Researcher: One arginine on the target stands out to me: it sits on a strand, and two aspartates from the binder's first helix reach it at once. What are the molecules?

Modeller: The target is photosynthetic NDH subunit of lumenal location 1, a chloroplast protein, here from flowering plants. The binder is a 68-residue minibinder. Who binds, and how well, is predicted here from modelled complexes of the two, not measured.

Researcher: These are the sequences I have.
Target: MKRRWMLVATGALVSGLLHSTSASAEGVPDNYRAFVDYEDGYSYYYPSDWRDFDFLGHDSAFKDRFAALQHVRVCFIPTDKKDIRDLGPMEEAIFDLVKDVYAAPTQVPTIYEMQERTIDGKNYWTFEYELTLPSFSRTAFATIAIGNGRYYTLVVGANERRWTRVRSKLKVVADSFRMLDI
Starting binder: MVIEADLTVRGDEPSPFEVDFAFDVAKVQAGIDGDDYRLMGIRAERLSGRRWRFSFDIKAVDEPDDDQ

Predicted starting complex, target first:
Amino acid sequence: MKRRWMLVATGALVSGLLHSTSASAEGVPDNYRAFVDYEDGYSYYYPSDWRDFDFLGHDSAFKDRFAALQHVRVCFIPTDKKDIRDLGPMEEAIFDLVKDVYAAPTQVPTIYEMQERTIDGKNYWTFEYELTLPSFSRTAFATIAIGNGRYYTLVVGANERRWTRVRSKLKVVADSFRMLDI
Amino acid sequence: MVIEADLTVRGDEPSPFEVDFAFDVAKVQAGIDGDDYRLMGIRAERLSGRRWRFSFDIKAVDEPDDDQ
């Protein structure tokens, strides 16, 4: 098949082109590139051999060329909340989010760790989770934050069988997410 | 090849996590194990109301990429 599938979110591809202007900014770790979205107010690092991809329903995404589940993606929705701590106690909020929003009814969620990081006065919650079906699992880090009137979500994941090998690489991605004031 | 899953989504449009689940369901239905395939594209088509068809274009890991 030569033609790619029809894209539902054409803007995601255009955004990826417009916002991927600097590949080797100062402070970016070796073998990573920075994606910076000044219009939507965020940035993150991704492995330099990943390719941008139109992931339905996301503002930006990059994926490993070969491993289907190794990808990072970012989306956001409007919110009246001002800070991620406004969701309540972190552990309860993350548990409810993974159980009620991330997991489908037939998936079994497991959460392995959670952390809060405060960077330049902004709070970020990063957590590691796994969603399990009987014959298939996916594992991911998510970073969530609230700013600019928006609730941002970054997810970077892999198949459970690859996770041990790639976890530290993907943690760099998850920890790199930053909100930019707009 | 194209694999598909039909889901009833929670809201008016699929959430990012519903797209993830659709891919997992499509792979299970197609008998595809793990992460041995490259994902080349995603499409979602509304069938009616909150019922959607998700289509995933996949290739074996060792297949050459299409020209870009």

Modeller: The arginine is the target's R138, and the aspartates are the binder's D20 and D24. Around it the target is mixed. Y102, L133, F136 and V155 offer nonpolar or aromatic surface, F53, F55, L56, A68 and L69 form a second greasy stretch, and R73, R161 and R162 add positive charge. The binder covers this with helix 1, a loop and strand 2. The starting design is the first incumbent.

Researcher: Begin on helix 1. Is F21D harmful or helpful to the complex with the target?

Modeller: Neither, by prediction; it is roughly neutral, and the incumbent stays. F21 lies against the target's A104, Q107 and L133, while D21 keeps only A104. Nearby, D20 loses its salt bridge and backbone H-bond to R138, though D24 now rests against that arginine. Since so much contact goes at so little cost, the aromatic ring probably contributes little here.

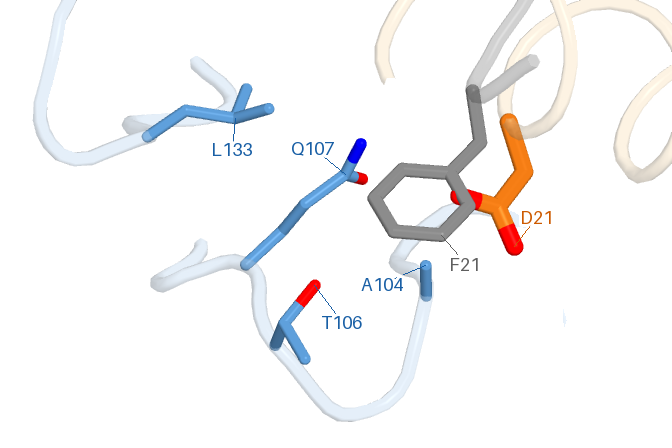
Close-up of F21D, with the old side chain gray, the new one orange and the target's A104, T106, Q107 and L133 blue. These views use one predicted model apiece and draw its polar contacts as dashes; a bond that most other predictions lack is treated as absent in the text.

Researcher: Earlier on the same helix, what does F17Y do to the binder's affinity for the target?

Modeller: It is predicted to lower it, so F17 stays. The phenylalanine sits against the target's Y102 and V155. The tyrosine still meets Y102 but trades V155 for V101. The ring is kept and a hydroxyl is added, so my inference is that the extra polarity is unwelcome at this largely nonpolar spot.

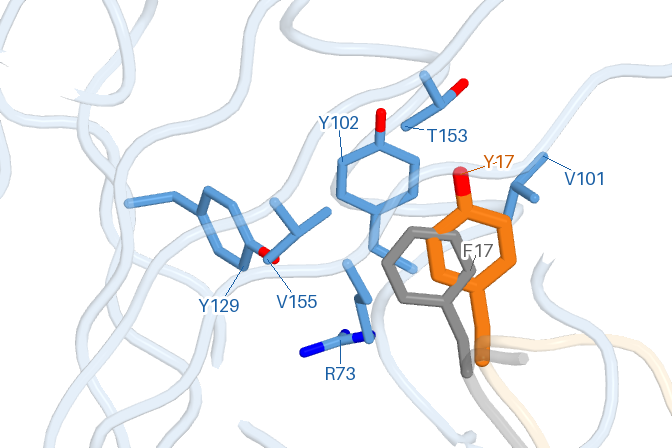
Close-up of F17Y, with the target's V101, Y102, T153 and V155 among the residues drawn.

Researcher: Then take the hydroxyl away and shrink the side chain. Is this binder improved by F17V?

Modeller: It appears not; binding is expected to worsen, and the incumbent holds. V17 touches V101 and Y102 but no longer V155. Elsewhere, R10 loses its H-bond to the backbone of D100, and D20 loses its salt bridge and backbone H-bond to R138, while the binder's D65 gains a salt bridge with the target's R51. Valine is nonpolar but smaller and not aromatic, so it probably fills the site less well.

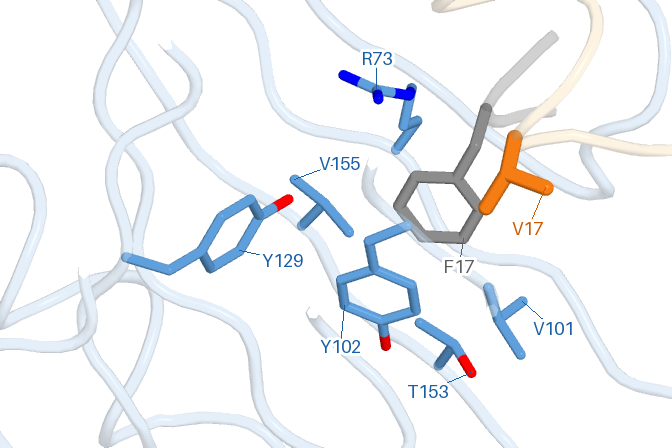
Close-up of F17V, with the target's V101, Y102, T153 and V155 among the residues drawn.

Researcher: Now a triple mutant on the strands: M40L on strand 2, with D57F and I58V on strand 3. Is binding gained or reduced?

Modeller: Neither, in the prediction; it is about unchanged, and none of the three is carried forward. M40 only grazes the target's F53, and so does L40. Positions 57 and 58 have no steady contact with the target before or after. The one recorded loss is V19's contact with F55. With the interface so little altered, a flat result is unsurprising.

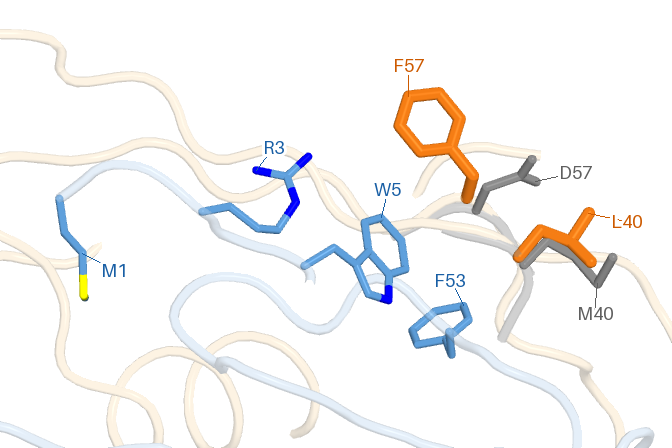
Close-up of M40L and D57F, with the target's M1, R3, W5 and F53 drawn.

Researcher: Next to those sits F56, also on strand 3. Would the F56S mutant bind the target weaker than the incumbent, or stronger?

Modeller: Weaker, most likely, and by a large margin; F56 stays. Yet F56 has no steady contact with the target, so lost contacts cannot explain this. The model of the mutant is also too uncertain to read S56's surroundings. One possible reason is that the large nonpolar ring helps hold the binder itself together, which a small polar serine would not do.

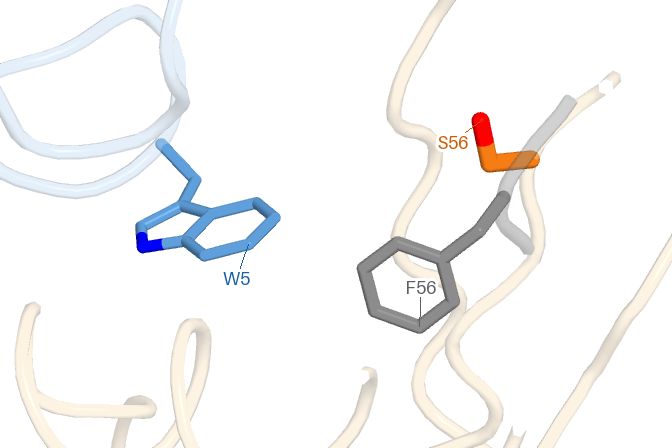
Close-up of F56S, with the target's W5 drawn.

Researcher: Return to F21D, this time with V28I further along helix 1 and G34S in the loop after it. If all three were made, would binding to the target suffer?

Modeller: No, binding is predicted to improve, and this triple mutant becomes the incumbent. D21 again keeps only A104. I28 now sits against the target's F136, where V28 made slight contact with L133 and S135. S34 lightly meets A68, L69 and N159, where the glycine had no steady contact. V19 loses F55, and D20 loses its backbone H-bond to R138. F21D alone came out neutral, so the gain probably needs V28I, G34S or the combination; nothing here separates them.

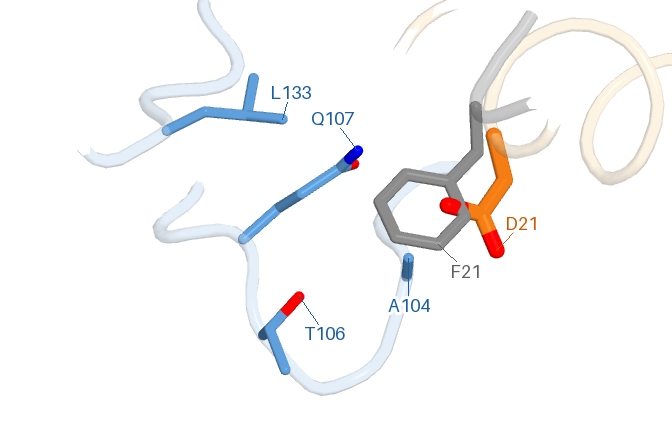
Close-up of F21D from the triple mutant, with the target's A104, T106, Q107 and L133 drawn.

Researcher: On this new incumbent, is K27L, one position before I28, harmful or helpful?

Modeller: Helpful, the prediction says, and L27 is carried forward. K27 lies against the target's F136, and L27 meets that ring only lightly. Other contacts appear, though: V19 regains F55, S34 forms an H-bond to N159, and the binder's V61 reaches F66. D35 loses its contact with R161. A plausible reason is that an uncharged, nonpolar side chain suits the neighbourhood of F136 better than a charged one.

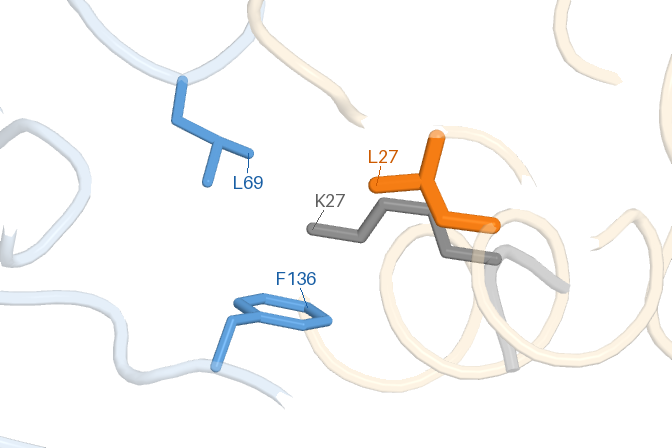
Close-up of K27L, with the target's L69 and F136 drawn.

Researcher: Now one of the two aspartates I asked about first. What does D24E do to the binder's affinity for the target?

Modeller: It lowers it sharply, as predicted, so D24 remains. The puzzle is how much survives: E24 keeps the H-bond to Q107, the salt bridge with R138 and the contact with F136. It loses L133, and D20 no longer rests against R138. Those losses look small for so large a drop. The charge is the same and the side chain longer, so perhaps the extra length fits poorly, but the contacts do not settle it.

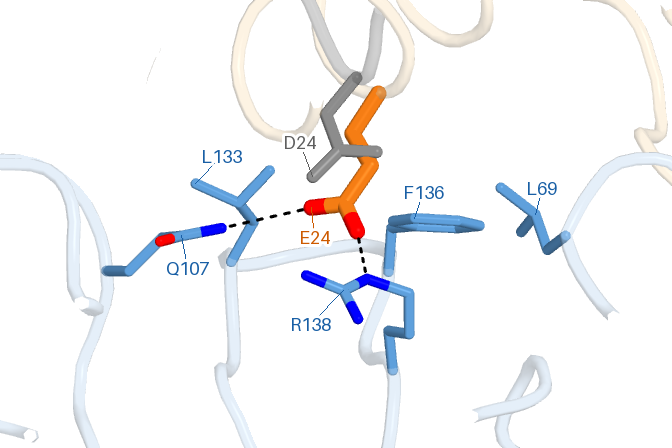
Close-up of D24E, with the target's L69, Q107, L133, F136 and R138 drawn.

Researcher: Over to strand 2. Is this binder improved by Y37W?

Modeller: It appears not; no real change is predicted, and the incumbent stays. Both Y37 and W37 only skim the target's F66 and A68. D65 loses a salt bridge with R51, with no visible penalty. Swapping one large aromatic for another at the margin of the interface probably changes little.

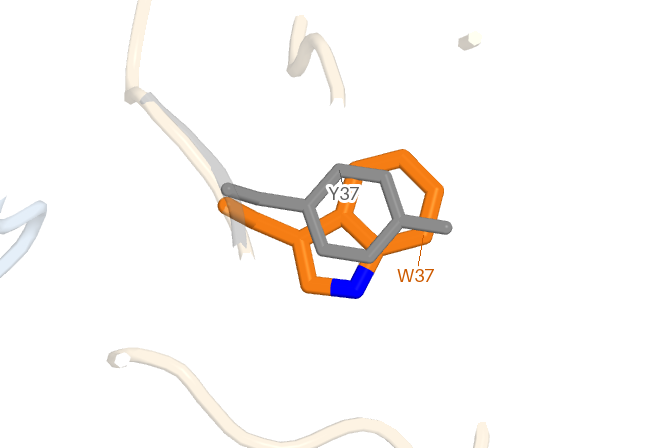
Close-up of Y37W, where no target residue is close enough to be drawn.

Researcher: Here is a triple mutant that reaches into the busiest part of the site: F17W, D24L and S34Y. Is binding gained or reduced?

Modeller: Neither, by prediction; it is about level, and the incumbent is kept. W17 holds on to Y102 and V155 and adds V101 and T153. L24 gives up the H-bond to Q107 and the salt bridge with R138, but lies against L69, L133, F136 and R138. Y34 keeps L69 and the H-bond to N159, and adds contact and an H-bond with R161. On the debit side, V61 loses F66 and D65 loses R51. Gains and losses may cancel, but the three mutations cannot be scored separately.

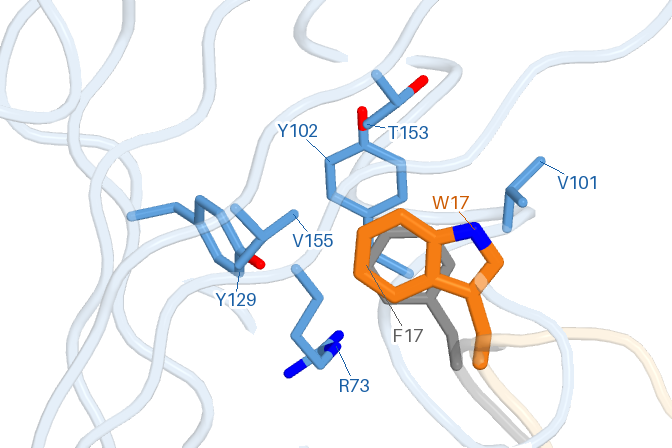
Close-up of F17W, with the target's V101, Y102, T153 and V155 among the residues drawn.

Researcher: Another triple mutant: F17S, with Y37A and R43Q on strand 2. Would it bind the target weaker than the incumbent, or stronger?

Modeller: Weaker, most likely, so all three are dropped. S17 forms an H-bond to the backbone of V101 and still touches Y102, but loses V155. A37 skims F66 and A68 much as Y37 does, and Q43 gives up a slight contact with L56. R38 gains an H-bond to the backbone of R65. Replacing a large nonpolar ring with a small polar group at 17 is a likely contributor, though the blame cannot be assigned for certain.

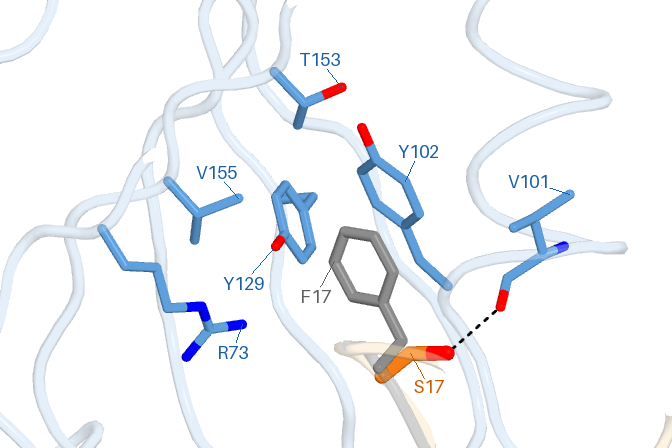
Close-up of F17S, with the target's V101, Y102, T153 and V155 among the residues drawn.

Researcher: Also on strand 2, if L39G were made, would binding to the target suffer?

Modeller: Yes, it is expected to suffer badly, and L39 stays. The leucine sits against the target's F53 and A68, and its backbone H-bonds to K63. G39 keeps only a faint touch on K63, while L27 picks up L69. Glycine has no side chain to cover that nonpolar patch, which is the likely reason.

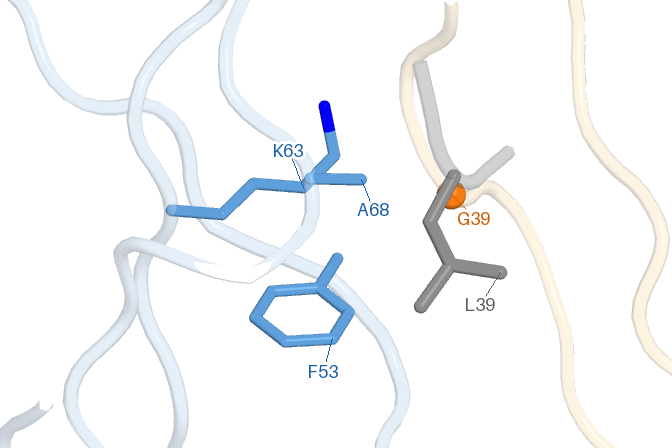
Close-up of L39G, with the target's F53, K63 and A68 drawn.

Researcher: In the loop before helix 1, is R10Y harmful or helpful to the complex?

Modeller: Neither; the prediction is roughly neutral, and R10 remains. The arginine side chain H-bonds to the backbone of the target's D100 and V101, and Y10 has no steady contact at all. Losing those bonds without a clear penalty suggests that they add little to the predicted binding.

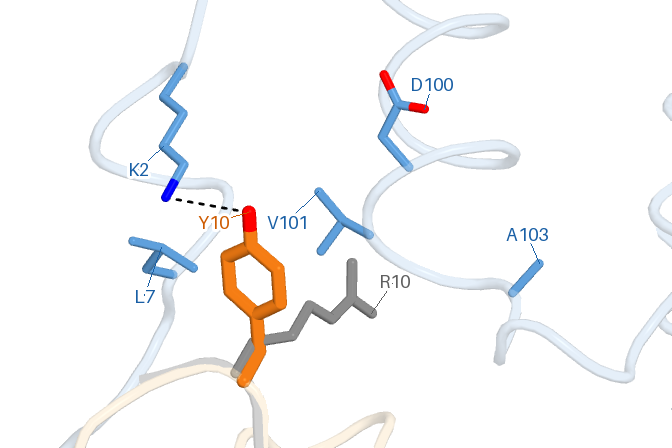
Close-up of R10Y, with the target's D100, V101 and A103 among the residues drawn.

Researcher: Next, a triple mutant that swaps nonpolar for nonpolar: F17M, L39I and I42L. What does it do to the binder's affinity for the target?

Modeller: It lowers it by a large margin, the models predict, so none is kept. In the incumbent, F17 meets Y102 and V155, L39 covers F53 and A68, and I42 lies against F53, F55 and L56. The mutant's placement is too uncertain to say what replaces those contacts. Similar polarity is evidently not enough, and shape may matter, but no single swap can be blamed.

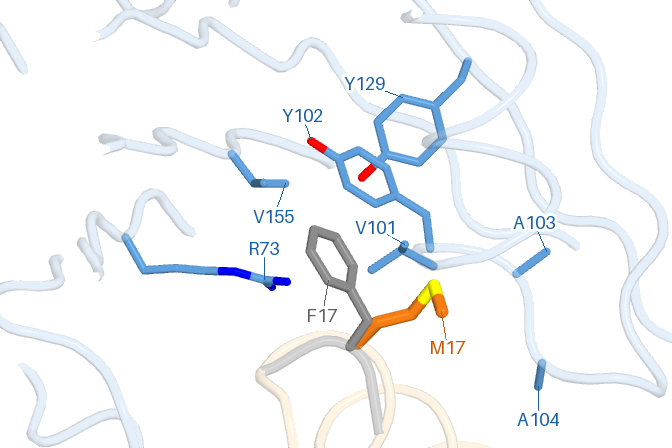
Close-up of F17M, with the mutant laid onto the earlier design's pose and the target's V101, Y102 and V155 among the residues drawn.

Researcher: Is this binder improved by F17N, V25T and I42A together?

Modeller: It appears not; binding is predicted to worsen, and the incumbent stands. N17 touches V101 and Y102 but not V155. A42 keeps F55 and loses F53 and L56. Position 25 has no steady contact either way. L39 gains F55 but loses its backbone H-bond to K63, and Y37 forms a backbone H-bond with A68. Less nonpolar coverage at 17 and 42 probably hurts, in proportions that stay unknown.

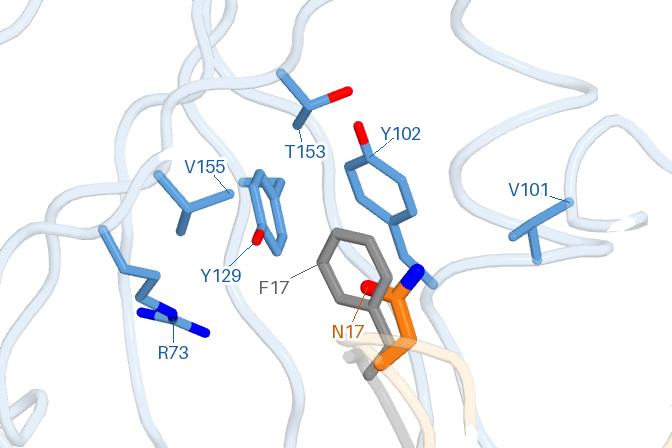
Close-up of F17N, with the target's V101, Y102, T153 and V155 among the residues drawn.

Researcher: Back to position 27, now with a negative charge. Is binding gained or reduced with L27E?

Modeller: Reduced, according to the prediction, so L27 stays. E27 actually lies more fully against F136 than L27 does. In exchange, I28 loses F136, and S34 loses both L69 and its H-bond to N159. Lysine was also inferior to leucine here, so a charge of either sign seems to suit this spot poorly.

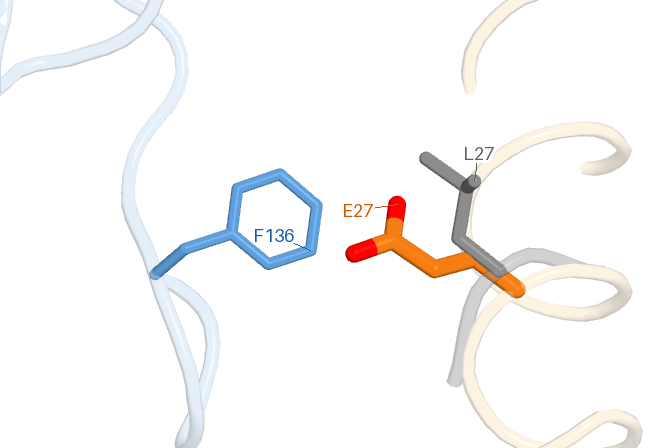
Close-up of L27E, with the target's F136 drawn.

Researcher: And D24P, which puts a proline in helix 1 and removes the charge facing R138. Would this mutant bind the target weaker than the incumbent, or stronger?

Modeller: Stronger, most likely, and P24 is carried forward. The H-bond to Q107 and the salt bridge with R138 go, but P24 still lies against L133, F136 and R138. P16 adds G57, V19 adds L56, and F17 trades V155 for V101. D20 loses its packing contact with R138. A compact nonpolar side chain may simply suit L133 and F136 better than a charged one.

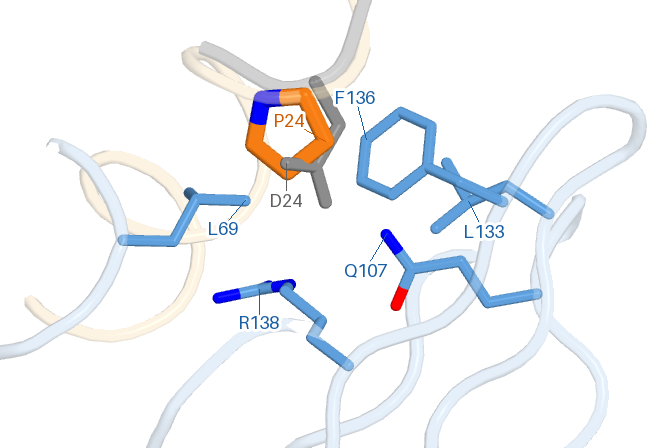
Close-up of D24P, with the target's L69, Q107, L133, F136 and R138 drawn.

Researcher: Where does that leave the design?

Modeller: The D24P mutant is the overall best, predicted to be far better than the start. It carries F21D, D24P, K27L, V28I and G34S.
Final binder: MVIEADLTVRGDEPSPFEVDDAFPVALIQAGIDSDDYRLMGIRAERLSGRRWRFSFDIKAVDEPDDDQ

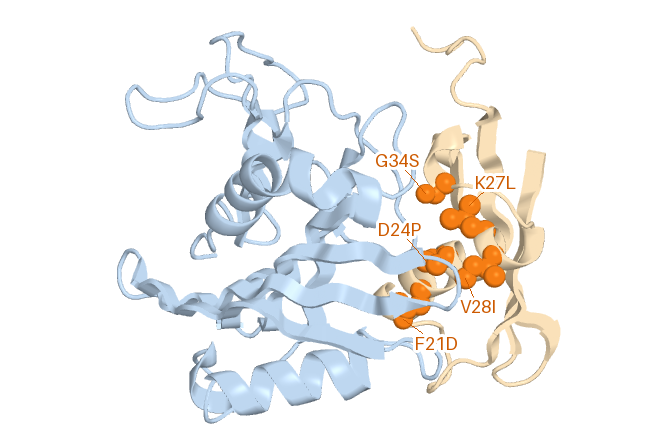
The whole final complex, with the target pale blue, the binder pale orange and the side chains that differ from the start shown as orange spheres.

Researcher: So what does this target want from a binder?

Modeller: The predictions favor a large, nonpolar aromatic at 17, beside the target's Y102. Tyrosine and valine each cost binding alone, and serine, asparagine and methionine appear only in losing combinations. Tryptophan is tolerated in a neutral one. Contact with V155 is not essential, since the final design does without it.

At 39, keep leucine over F53 and A68; glycine is badly penalized. I42 covers F53, F55 and L56, and both mutants that change it do worse, though always in company.

Researcher: And around R138?

Modeller: Near L133 and F136, the predictions favor leucine at 27 over either charge, and proline at 24 over aspartate, with glutamate there to be avoided. Isoleucine at 28 and serine at 34 belong to a winning combination, so their separate worth is open. R138 still has acidic partners in the final model, where D20 and D21 both form salt bridges with it. D33 and D35 do the same for R161, and D35 also for R162, but none of these partners except position 21 is tested by mutation.

Researcher: Any general caution?

Modeller: Don't count contacts and stop there. R10's H-bonds can go at no clear predicted cost, while F56, which never steadily touches the target, appears important to keep.